The target was a bacterial IPT/TIG domain-containing protein, shown here as what may be one domain of it: MRKLAATIVIMLIASCGGSGLDPYPNDVPTHSPPLITRIDPESASPGDTVTIYGLGYSIIPAYNLVTFGSVSAVADSYDFLDPGSDGEFEILTVVIPDDVEAGINPVMVTVHRITSNDDVSIDIIP

The starting design was a 66-residue helical minibinder: SDEAIAIYRLIRLLKRFMKKSGEEAEKIRKYIKRKIHQIMLDFPDDPDIQEILEILLEILEKIANQ

The two are predicted to dock like this:
Amino acid sequence: MRKLAATIVIMLIASCGGSGLDPYPNDVPTHSPPLITRIDPESASPGDTVTIYGLGYSIIPAYNLVTFGSVSAVADSYDFLDPGSDGEFEILTVVIPDDVEAGINPVMVTVHRITSNDDVSIDIIP
Amino acid sequence: SDEAIAIYRLIRLLKRFMKKSGEEAEKIRKYIKRKIHQIMLDFPDDPDIQEILEILLEILEKIANQ
């Protein structure tokens, strides 16, 4: 299975064709922070599922710790956005914990001990 | 989900890379390289997925040699 999957990937890449391509530049850092671009819906209640858009999330849902104000939960799902907007390559879904305080709460995602921006918020309705 | 889902999602990204050109393709290529390194951190003790991810990195670098 794994060797077959690698073979399939190689065949797909080989059909791309490329001449005069630049080598990859300096190595891309492996520990860049996650980025949150928006949350949908922008207001919700404990127990609701929300979608967090951005990039830099773990493909393993449970490795994405989502913090609403001071209360955390692990994400339930992860996926890529095929037709993403600029900077919105990935999504997480998460259920808002019961004990999140009402009102505006900043939302952060922590992956491998690196925490995202904190300037995107959700309005929690009791 | 597990390592098979990770590889499937990377294949989707590679397909997207192959459909783009110019600056957009370059942005997606850099994103794929960064994501592969991140996935290596997600499965630190799985030698089979590490090998697959190393092959994918070589494929991305091979583009410069074509």

The site consisted largely of target loops and strands. The binder's first helix lay against target Ile59, Tyr78 and Phe80, while its second ran from target Phe89 and Glu90 past Tyr57 to Tyr63. Every structure and every effect on binding described here came from computational prediction, and none was measured.

The first candidate made four changes to the starting design, Arg9→Asp, Lys35→Met, Asp42→Ala and Phe43→Ala, and was a poorer predicted binder. It could not be placed reliably on the target. Arg9, in the first helix, had hydrogen-bonded to the backbone of target Tyr78. In the second, Lys35 had formed a salt bridge with target Glu90, and Asp42 had hydrogen-bonded to target Ser58 and His112. Just beyond, Phe43 had covered target Ile59 and Ile60. Losing all this together was probably too much.

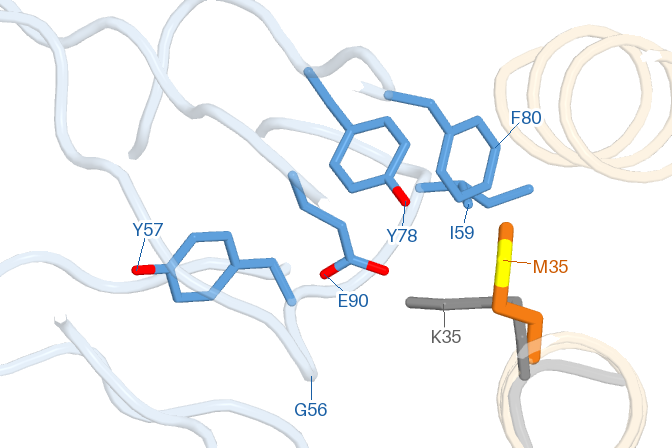
Lys35→Met laid onto the parent pose near target Tyr57 and Glu90, with the old side chain gray, the new one orange and target residues blue. Dashes in these pictures mark polar contacts in a single prediction; the description keeps to bonds found in a majority of the models.

Arg9→Ile, Tyr31→Phe and Asp42→Ile gave a far better predicted binder. In a shifted pose, Ile9 lay against target Ile59, Tyr78 and Phe80. Phe31, in the second helix, stayed on target Phe89 and Glu90 without the tyrosine's hydrogen bond, and Ile42 traded the aspartate's hydrogen bonds for packing on target Ile60 and Tyr63. Burying nonpolar surface seemed to outweigh the lost polar bonds, though no single change could be credited. This candidate became the parent sequence.

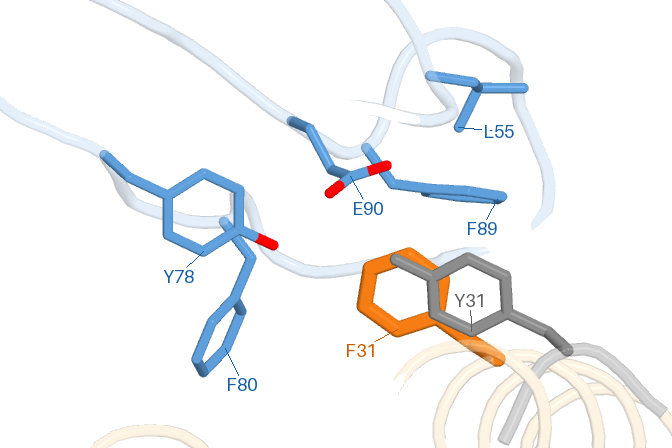
Tyr31→Phe beside target Phe80, Phe89 and Glu90.

With Arg12→Glu, Glu24→Tyr, Lys33→Arg and Arg34→Pro, the result was a much poorer predicted binder. No dependable pose emerged. Glu12 put a negative charge where the first helix had paired with target Asp79, and proline at 34 would be expected to disrupt the second helix. Either could have masked any benefit of removing the binder's Glu24 from beside target Asp82.

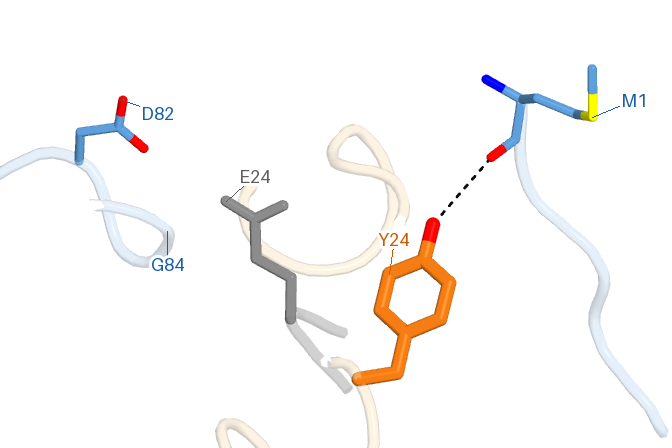
Glu24→Tyr near target Asp82 and Gly84.

The combination of Ala6→Gly, Lys35→Arg, Met40→Ile and Glu54→Ile was also a far poorer predicted binder, and its position was uncertain. Lys35 had bonded to both the target's Tyr57 backbone and Glu90, a geometry that arginine might not reproduce despite its charge. Glycine may also have loosened the first helix. The binder's Met40 and Glu54 had made no lasting contact.

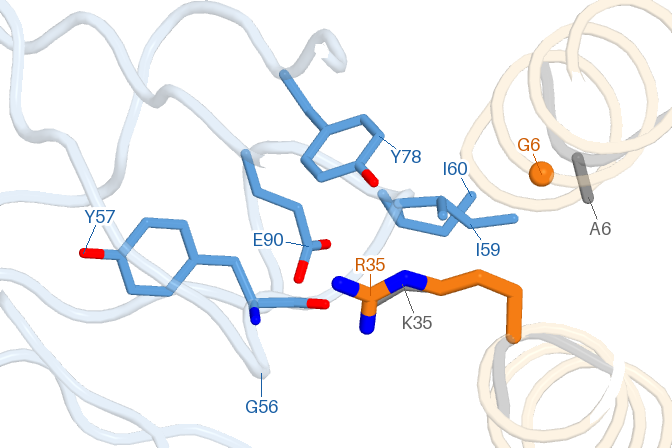
Lys35→Arg and Ala6→Gly laid onto the parent pose near target Tyr57, Ile59 and Glu90.

Ala6→Leu, Glu24→Leu and Leu41→Tyr produced a much poorer predicted binder. Ala6 had only grazed target Ile59 and Ile60, Glu24 had rested on target Gly84, and Leu41, late in the second helix, had brushed target Thr30. Without a credible new pose, the cause remained unclear.

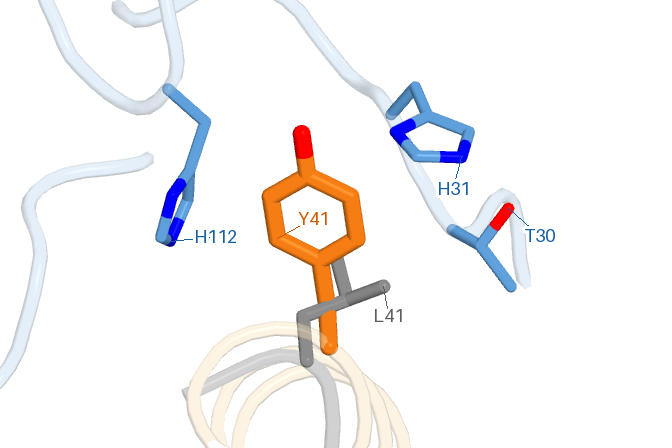
Leu41→Tyr laid onto the parent pose near target Thr30, His31 and His112.

The candidate carrying Leu13→Ile, Lys30→Ser and Phe31→Tyr was a substantially poorer predicted binder. Tyr31 regained its hydrogen bond to target Glu90 and added one to the target's Gly56 backbone, while position 30 stayed out of contact. Ile13 still touched target Phe80, but the pose shifted and the binder's Ile9, Arg12 and Arg16 all left that ring. The extra hydrogen bonds apparently did not compensate.

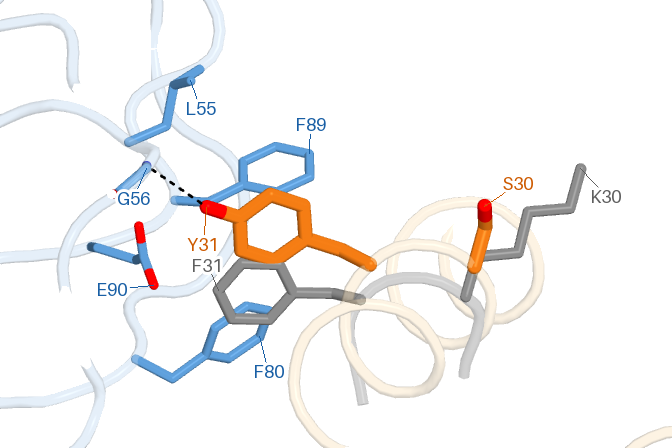
Phe31→Tyr and Lys30→Ser near target Gly56, Phe89 and Glu90, with the old binder laid onto the new pose.

Ile28→Val, Gln38→Asn and Leu41→Phe, all in the second helix, made a comparable predicted binder. Val28 stayed on target Pro83, and Phe41 found target Pro23, Tyr24 and Pro25, but the shorter Asn38 lost the glutamine's hydrogen bond to the target's Tyr57 backbone. Gains and losses may have cancelled, and the parent sequence was kept.

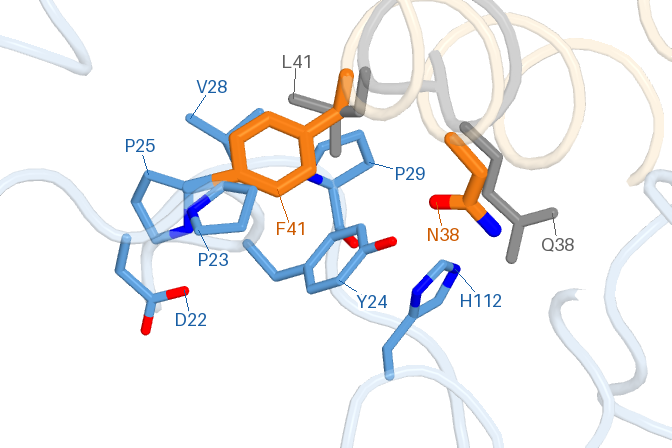
Leu41→Phe and Gln38→Asn with target Pro23, Tyr24 and Pro25, the old binder laid onto the new pose.

Asp2→Val, Lys27→Gln, Phe31→His and Lys33→Met yielded a far poorer predicted binder. The contacts explained little: Val2 still met target Ile60, His31 still met target Phe89 and Glu90, and the side chains replaced at 27 and 33 had hardly reached the target. A smaller, more polar ring at 31 may have buried less favorably.

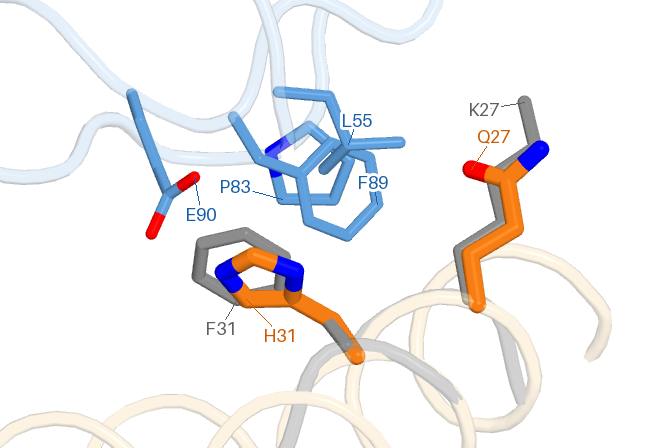
Phe31→His and Lys27→Gln near target Pro83, Phe89 and Glu90, with the old binder laid onto the new pose.

Next came Ile28→Leu, Phe31→Tyr, Leu57→Lys and Glu61→Gly, which together made a poorer predicted binder. Tyr31 hydrogen-bonded to target Tyr78 and Glu90, but Leu28 left target Pro83, and the binder's Gln38 lost its backbone partner. The two changes in the third helix lay away from the target and could have acted through the fold.

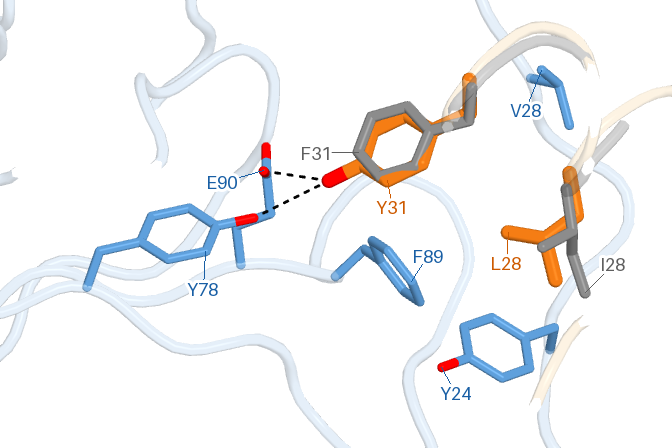
Phe31→Tyr and Ile28→Leu near target Tyr78, Phe89 and Glu90, with the old binder laid onto the new pose.

Ile5→Phe, Ala6→Ile, Ile9→Trp and Phe31→Tyr gave a much poorer predicted binder, with no convincing placement. Ile5 had rested on target Ile60, and Ile9 had fitted among target Ile59, Tyr78 and Phe80. Enlarging positions 5, 6 and 9 at once plausibly crowded that face of the first helix.

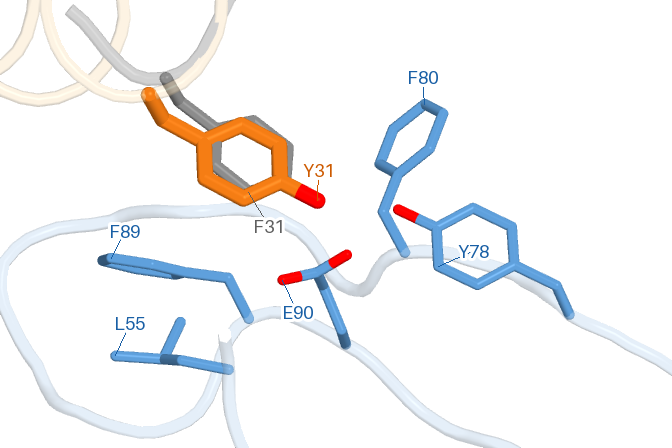
Phe31→Tyr laid onto the parent pose near target Phe80, Phe89 and Glu90.

A candidate with Ala6→His, Glu24→Asp and Arg34→Phe was a poorer predicted binder. Locally it looked reasonable, with His6 on target Ile59 and Ile60, Phe34 on target Pro29, Leu55 and Gly56, and Asp24 just reaching target Pro83. However, the binder moved, and its Ile9, Ile39 and Ile42 lost target Tyr78, Ile59 and Tyr63, respectively. The new packing seemed to come at the expense of the old.

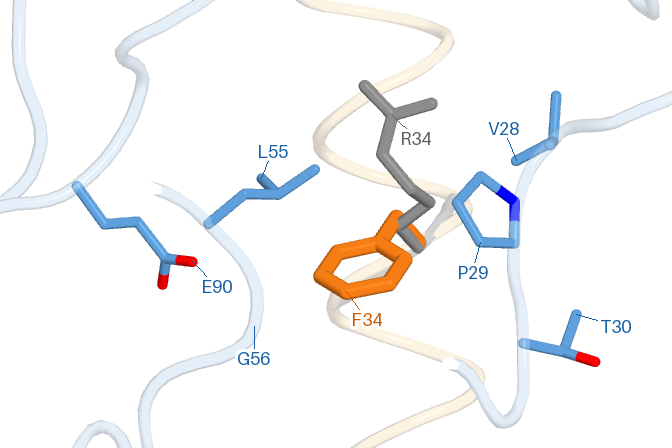
Arg34→Phe beside target Pro29, Leu55 and Gly56, with the old binder laid onto the new pose.

Ala6→Trp, Leu13→Val and Arg16→Phe, all in the first helix, made a far poorer predicted binder. Its pose could not be trusted. Leu13 and Arg16 had both lain on target Phe80. Valine has less reach than leucine and suits helices less well, and tryptophan may not have fitted where alanine had sat.

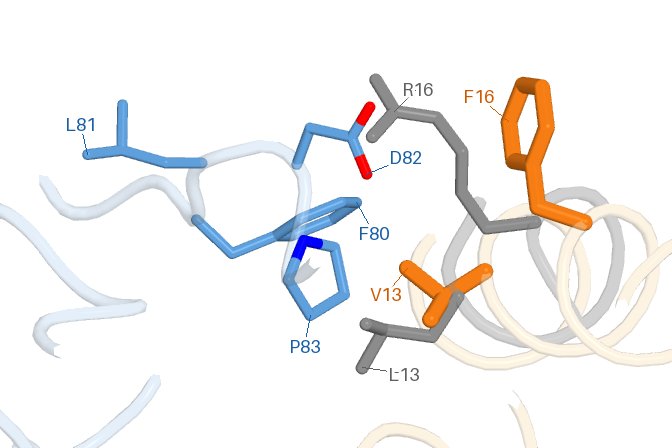
Arg16→Phe and Leu13→Val laid onto the parent pose near target Phe80 and Asp82.

Asp2→Glu, Arg16→Glu, Lys27→Trp and Lys62→Ile resulted in a far better predicted binder. Lys27 had scarcely touched target Gly84, whereas Trp27 spread from the second helix across target Leu55, Asp86 and Phe89. Glu2 remained on target Ile60, Ile62 made no steady contact, and Glu16 packed on target Phe80 despite a like charge nearby at target Asp82. The adjusted pose also brought the binder's Leu10 onto target Ile59 and Leu13 onto target Phe89. The tryptophan offered the readiest explanation, but was never tested alone. All four changes entered the parent sequence.

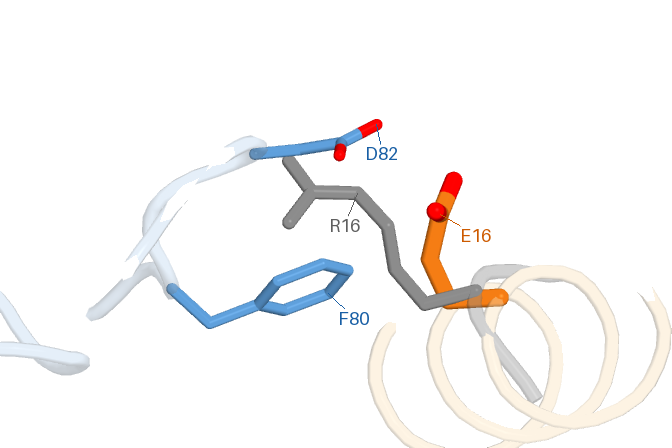
Arg16→Glu beside target Phe80 and Asp82, with the old binder laid onto the new pose.

Ile28→Tyr, Lys30→Glu and Glu51→Arg left an essentially equivalent predicted binder. Tyr28 packed on target Phe89 as the isoleucine now did, and the other two positions stayed clear of the target. The binder's Gln38 gained hydrogen bonds to the target backbone at Tyr57 and Ile59 without evident benefit, so the parent sequence stood.

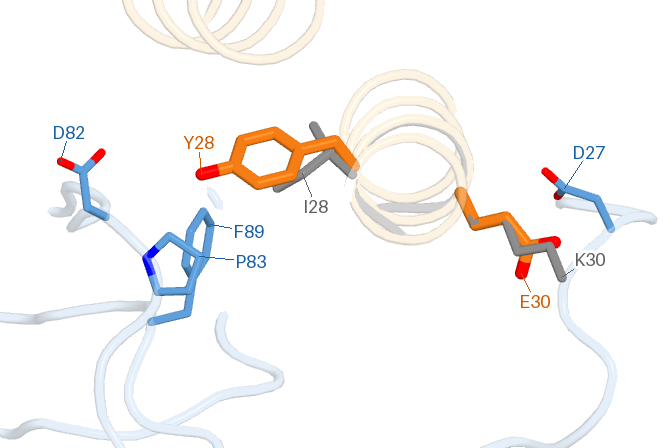
Ile28→Tyr and Lys30→Glu with target Asp27, Pro83 and Phe89, the old binder laid onto the new pose.

Leu10→Ile, Ile28→Tyr and Gln50→Ile gave a better predicted binder. Ile10 kept the contact with target Ile59, Tyr28 kept target Phe89, and Ile50, in the third helix, had no steady partner. The gain may have come from a shift that let the binder's Glu2 hydrogen-bond to the target's Ala62 backbone, Ala6 settle on target Ile59 and His37 meet target Pro25. Tyr28 had just appeared in a neutral candidate, so its share was uncertain. These changes were carried forward.

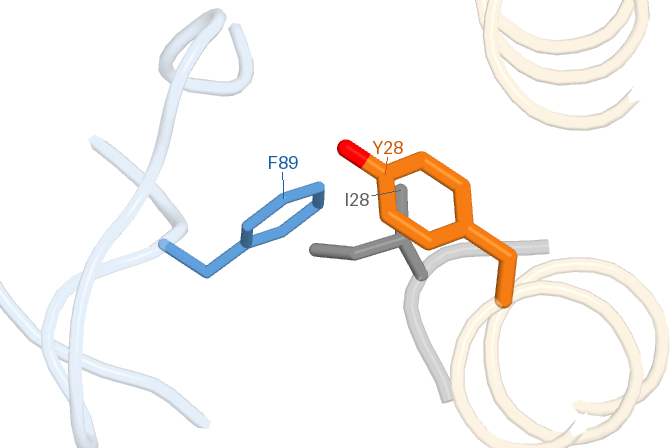
Ile28→Tyr beside target Phe89.

Against this new parent sequence, Ala6→Leu, Phe31→Asn and Phe43→Leu made a much poorer predicted binder. It adopted a different pose, in which Asn31 had left target Phe89 and Glu90 for a backbone hydrogen bond with target Ser32. Leu43 lost target Ile60, and Leu6 only skimmed target Ile59. The two phenylalanines had probably helped hold the binder in register.

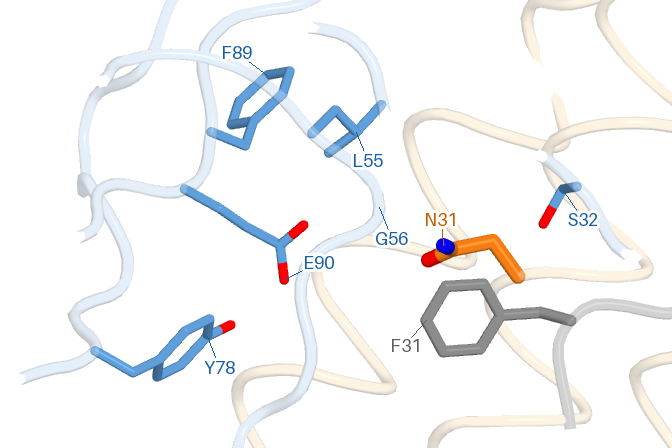
Phe31→Asn with target Ser32, Phe89 and Glu90.

Arg12→Met, Glu16→Ala, Pro44→Leu and Glu51→Arg produced a poorer predicted binder. Met12 stayed on target Phe80 but could not form the salt bridge to target Asp79. Ala16 removed the like-charge pairing with target Asp82 along with most of its packing, and positions 44 and 51 remained out of contact. The binder's Ala6 and Ile10 also slipped off target Ile59, suggesting a less securely seated first helix.

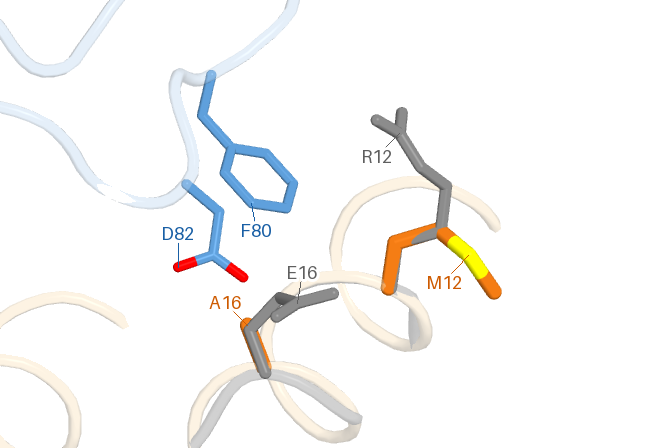
Glu16→Ala and Arg12→Met near target Phe80 and Asp82, with the old binder laid onto the new pose.

With Glu2→Pro, His37→Ile and Ile39→Gln, the candidate was a far poorer predicted binder. Pro2 lost the hydrogen bond to target Ala62, and Ile37 exchanged target Pro25 and Val28 for Thr30. The polar Gln39 made only glancing contact with target Ile59, which the binder's Ala6 and Ile10 also left. Uncovering that hydrophobic residue was a likely cost.

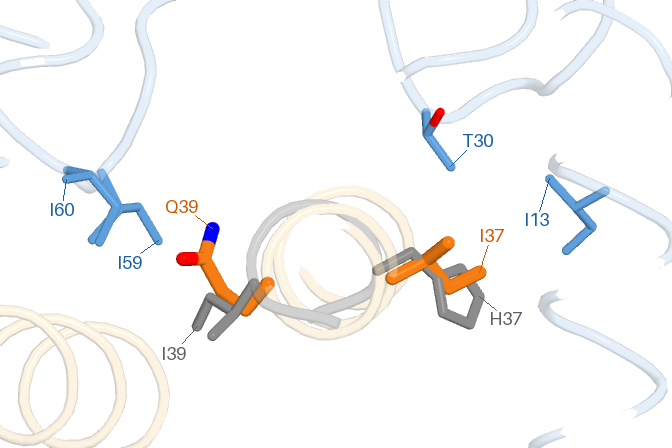
His37→Ile and Ile39→Gln near target Thr30, Ile59 and Ile60, with the old binder laid onto the new pose.

Glu2→Pro, His37→Tyr and Ile49→Met likewise gave a much poorer predicted binder. The arrangement changed altogether: Tyr37 moved to target Phe80, Asp82, Pro83 and Phe89, and Pro2 left target Ile60 and Ala62 for target Ala6 and Val9. Position 49 touched the target in neither form. Proline at 2 had now featured in two large losses, though always alongside a change at 37.

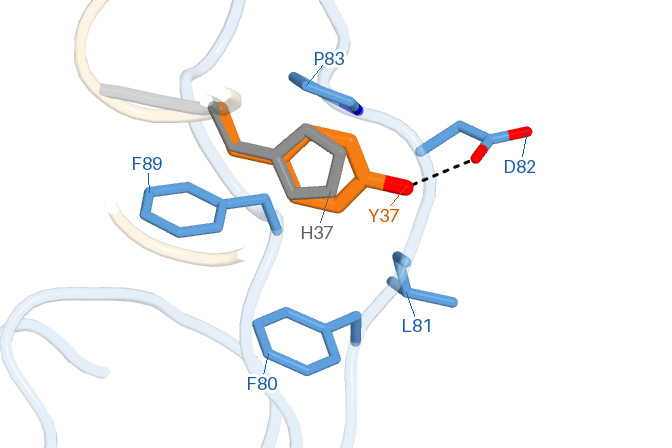
His37→Tyr beside target Phe80, Asp82 and Phe89, with the old binder laid onto the new pose.

The best design overall was the one completed by Leu10→Ile, Ile28→Tyr and Gln50→Ile, a far better predicted binder than the start, with a confidently modelled interface: SEEAIAIYIIIRLLKEFMKKSGEEAEWYRKFIKRKIHQIMLIFPDDPDIIEILEILLEILEIIANQ

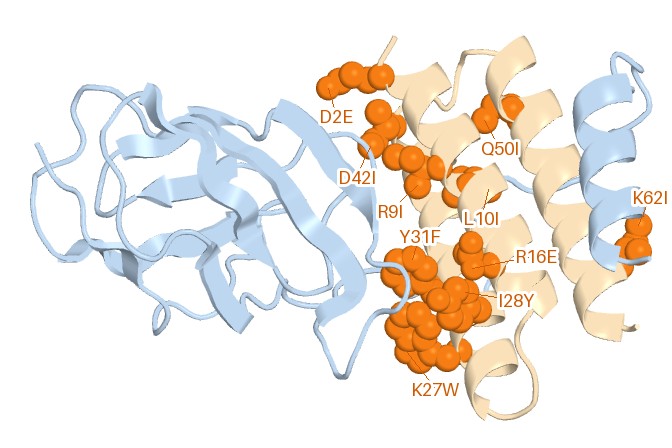
The final complex, with the target pale blue, the binder pale orange and side chains that differ from the start as orange spheres.

Although changes always came in groups, the predictions favored a consistent pattern of nonpolar coverage on two target patches. Around target Ile59, Ile60 and Tyr63, they favored isoleucines at binder positions 9, 10, 39 and 42, with Phe43 and a small Ala6. On target Phe80 and Phe89, they favored the binder's Leu13 and the aromatic Trp27 and Phe31, with Tyr28 at least tolerated. The polar contacts that accompanied this packing were the binder's Lys35 to target Tyr57 and Glu90, Arg12 to target Asp79, Lys33 to target Asp27 and Glu2 to the target's Ala62 backbone.

The predictions went against every candidate that replaced the binder's Ala6 or Lys35, shortened or branched its Leu13 differently, put a more polar residue at 31 or 39, or introduced proline at 2 or 34. Above all, they disfavored adding hydrogen bonds or bulk where doing so moved the binder off the target's hydrophobic patches.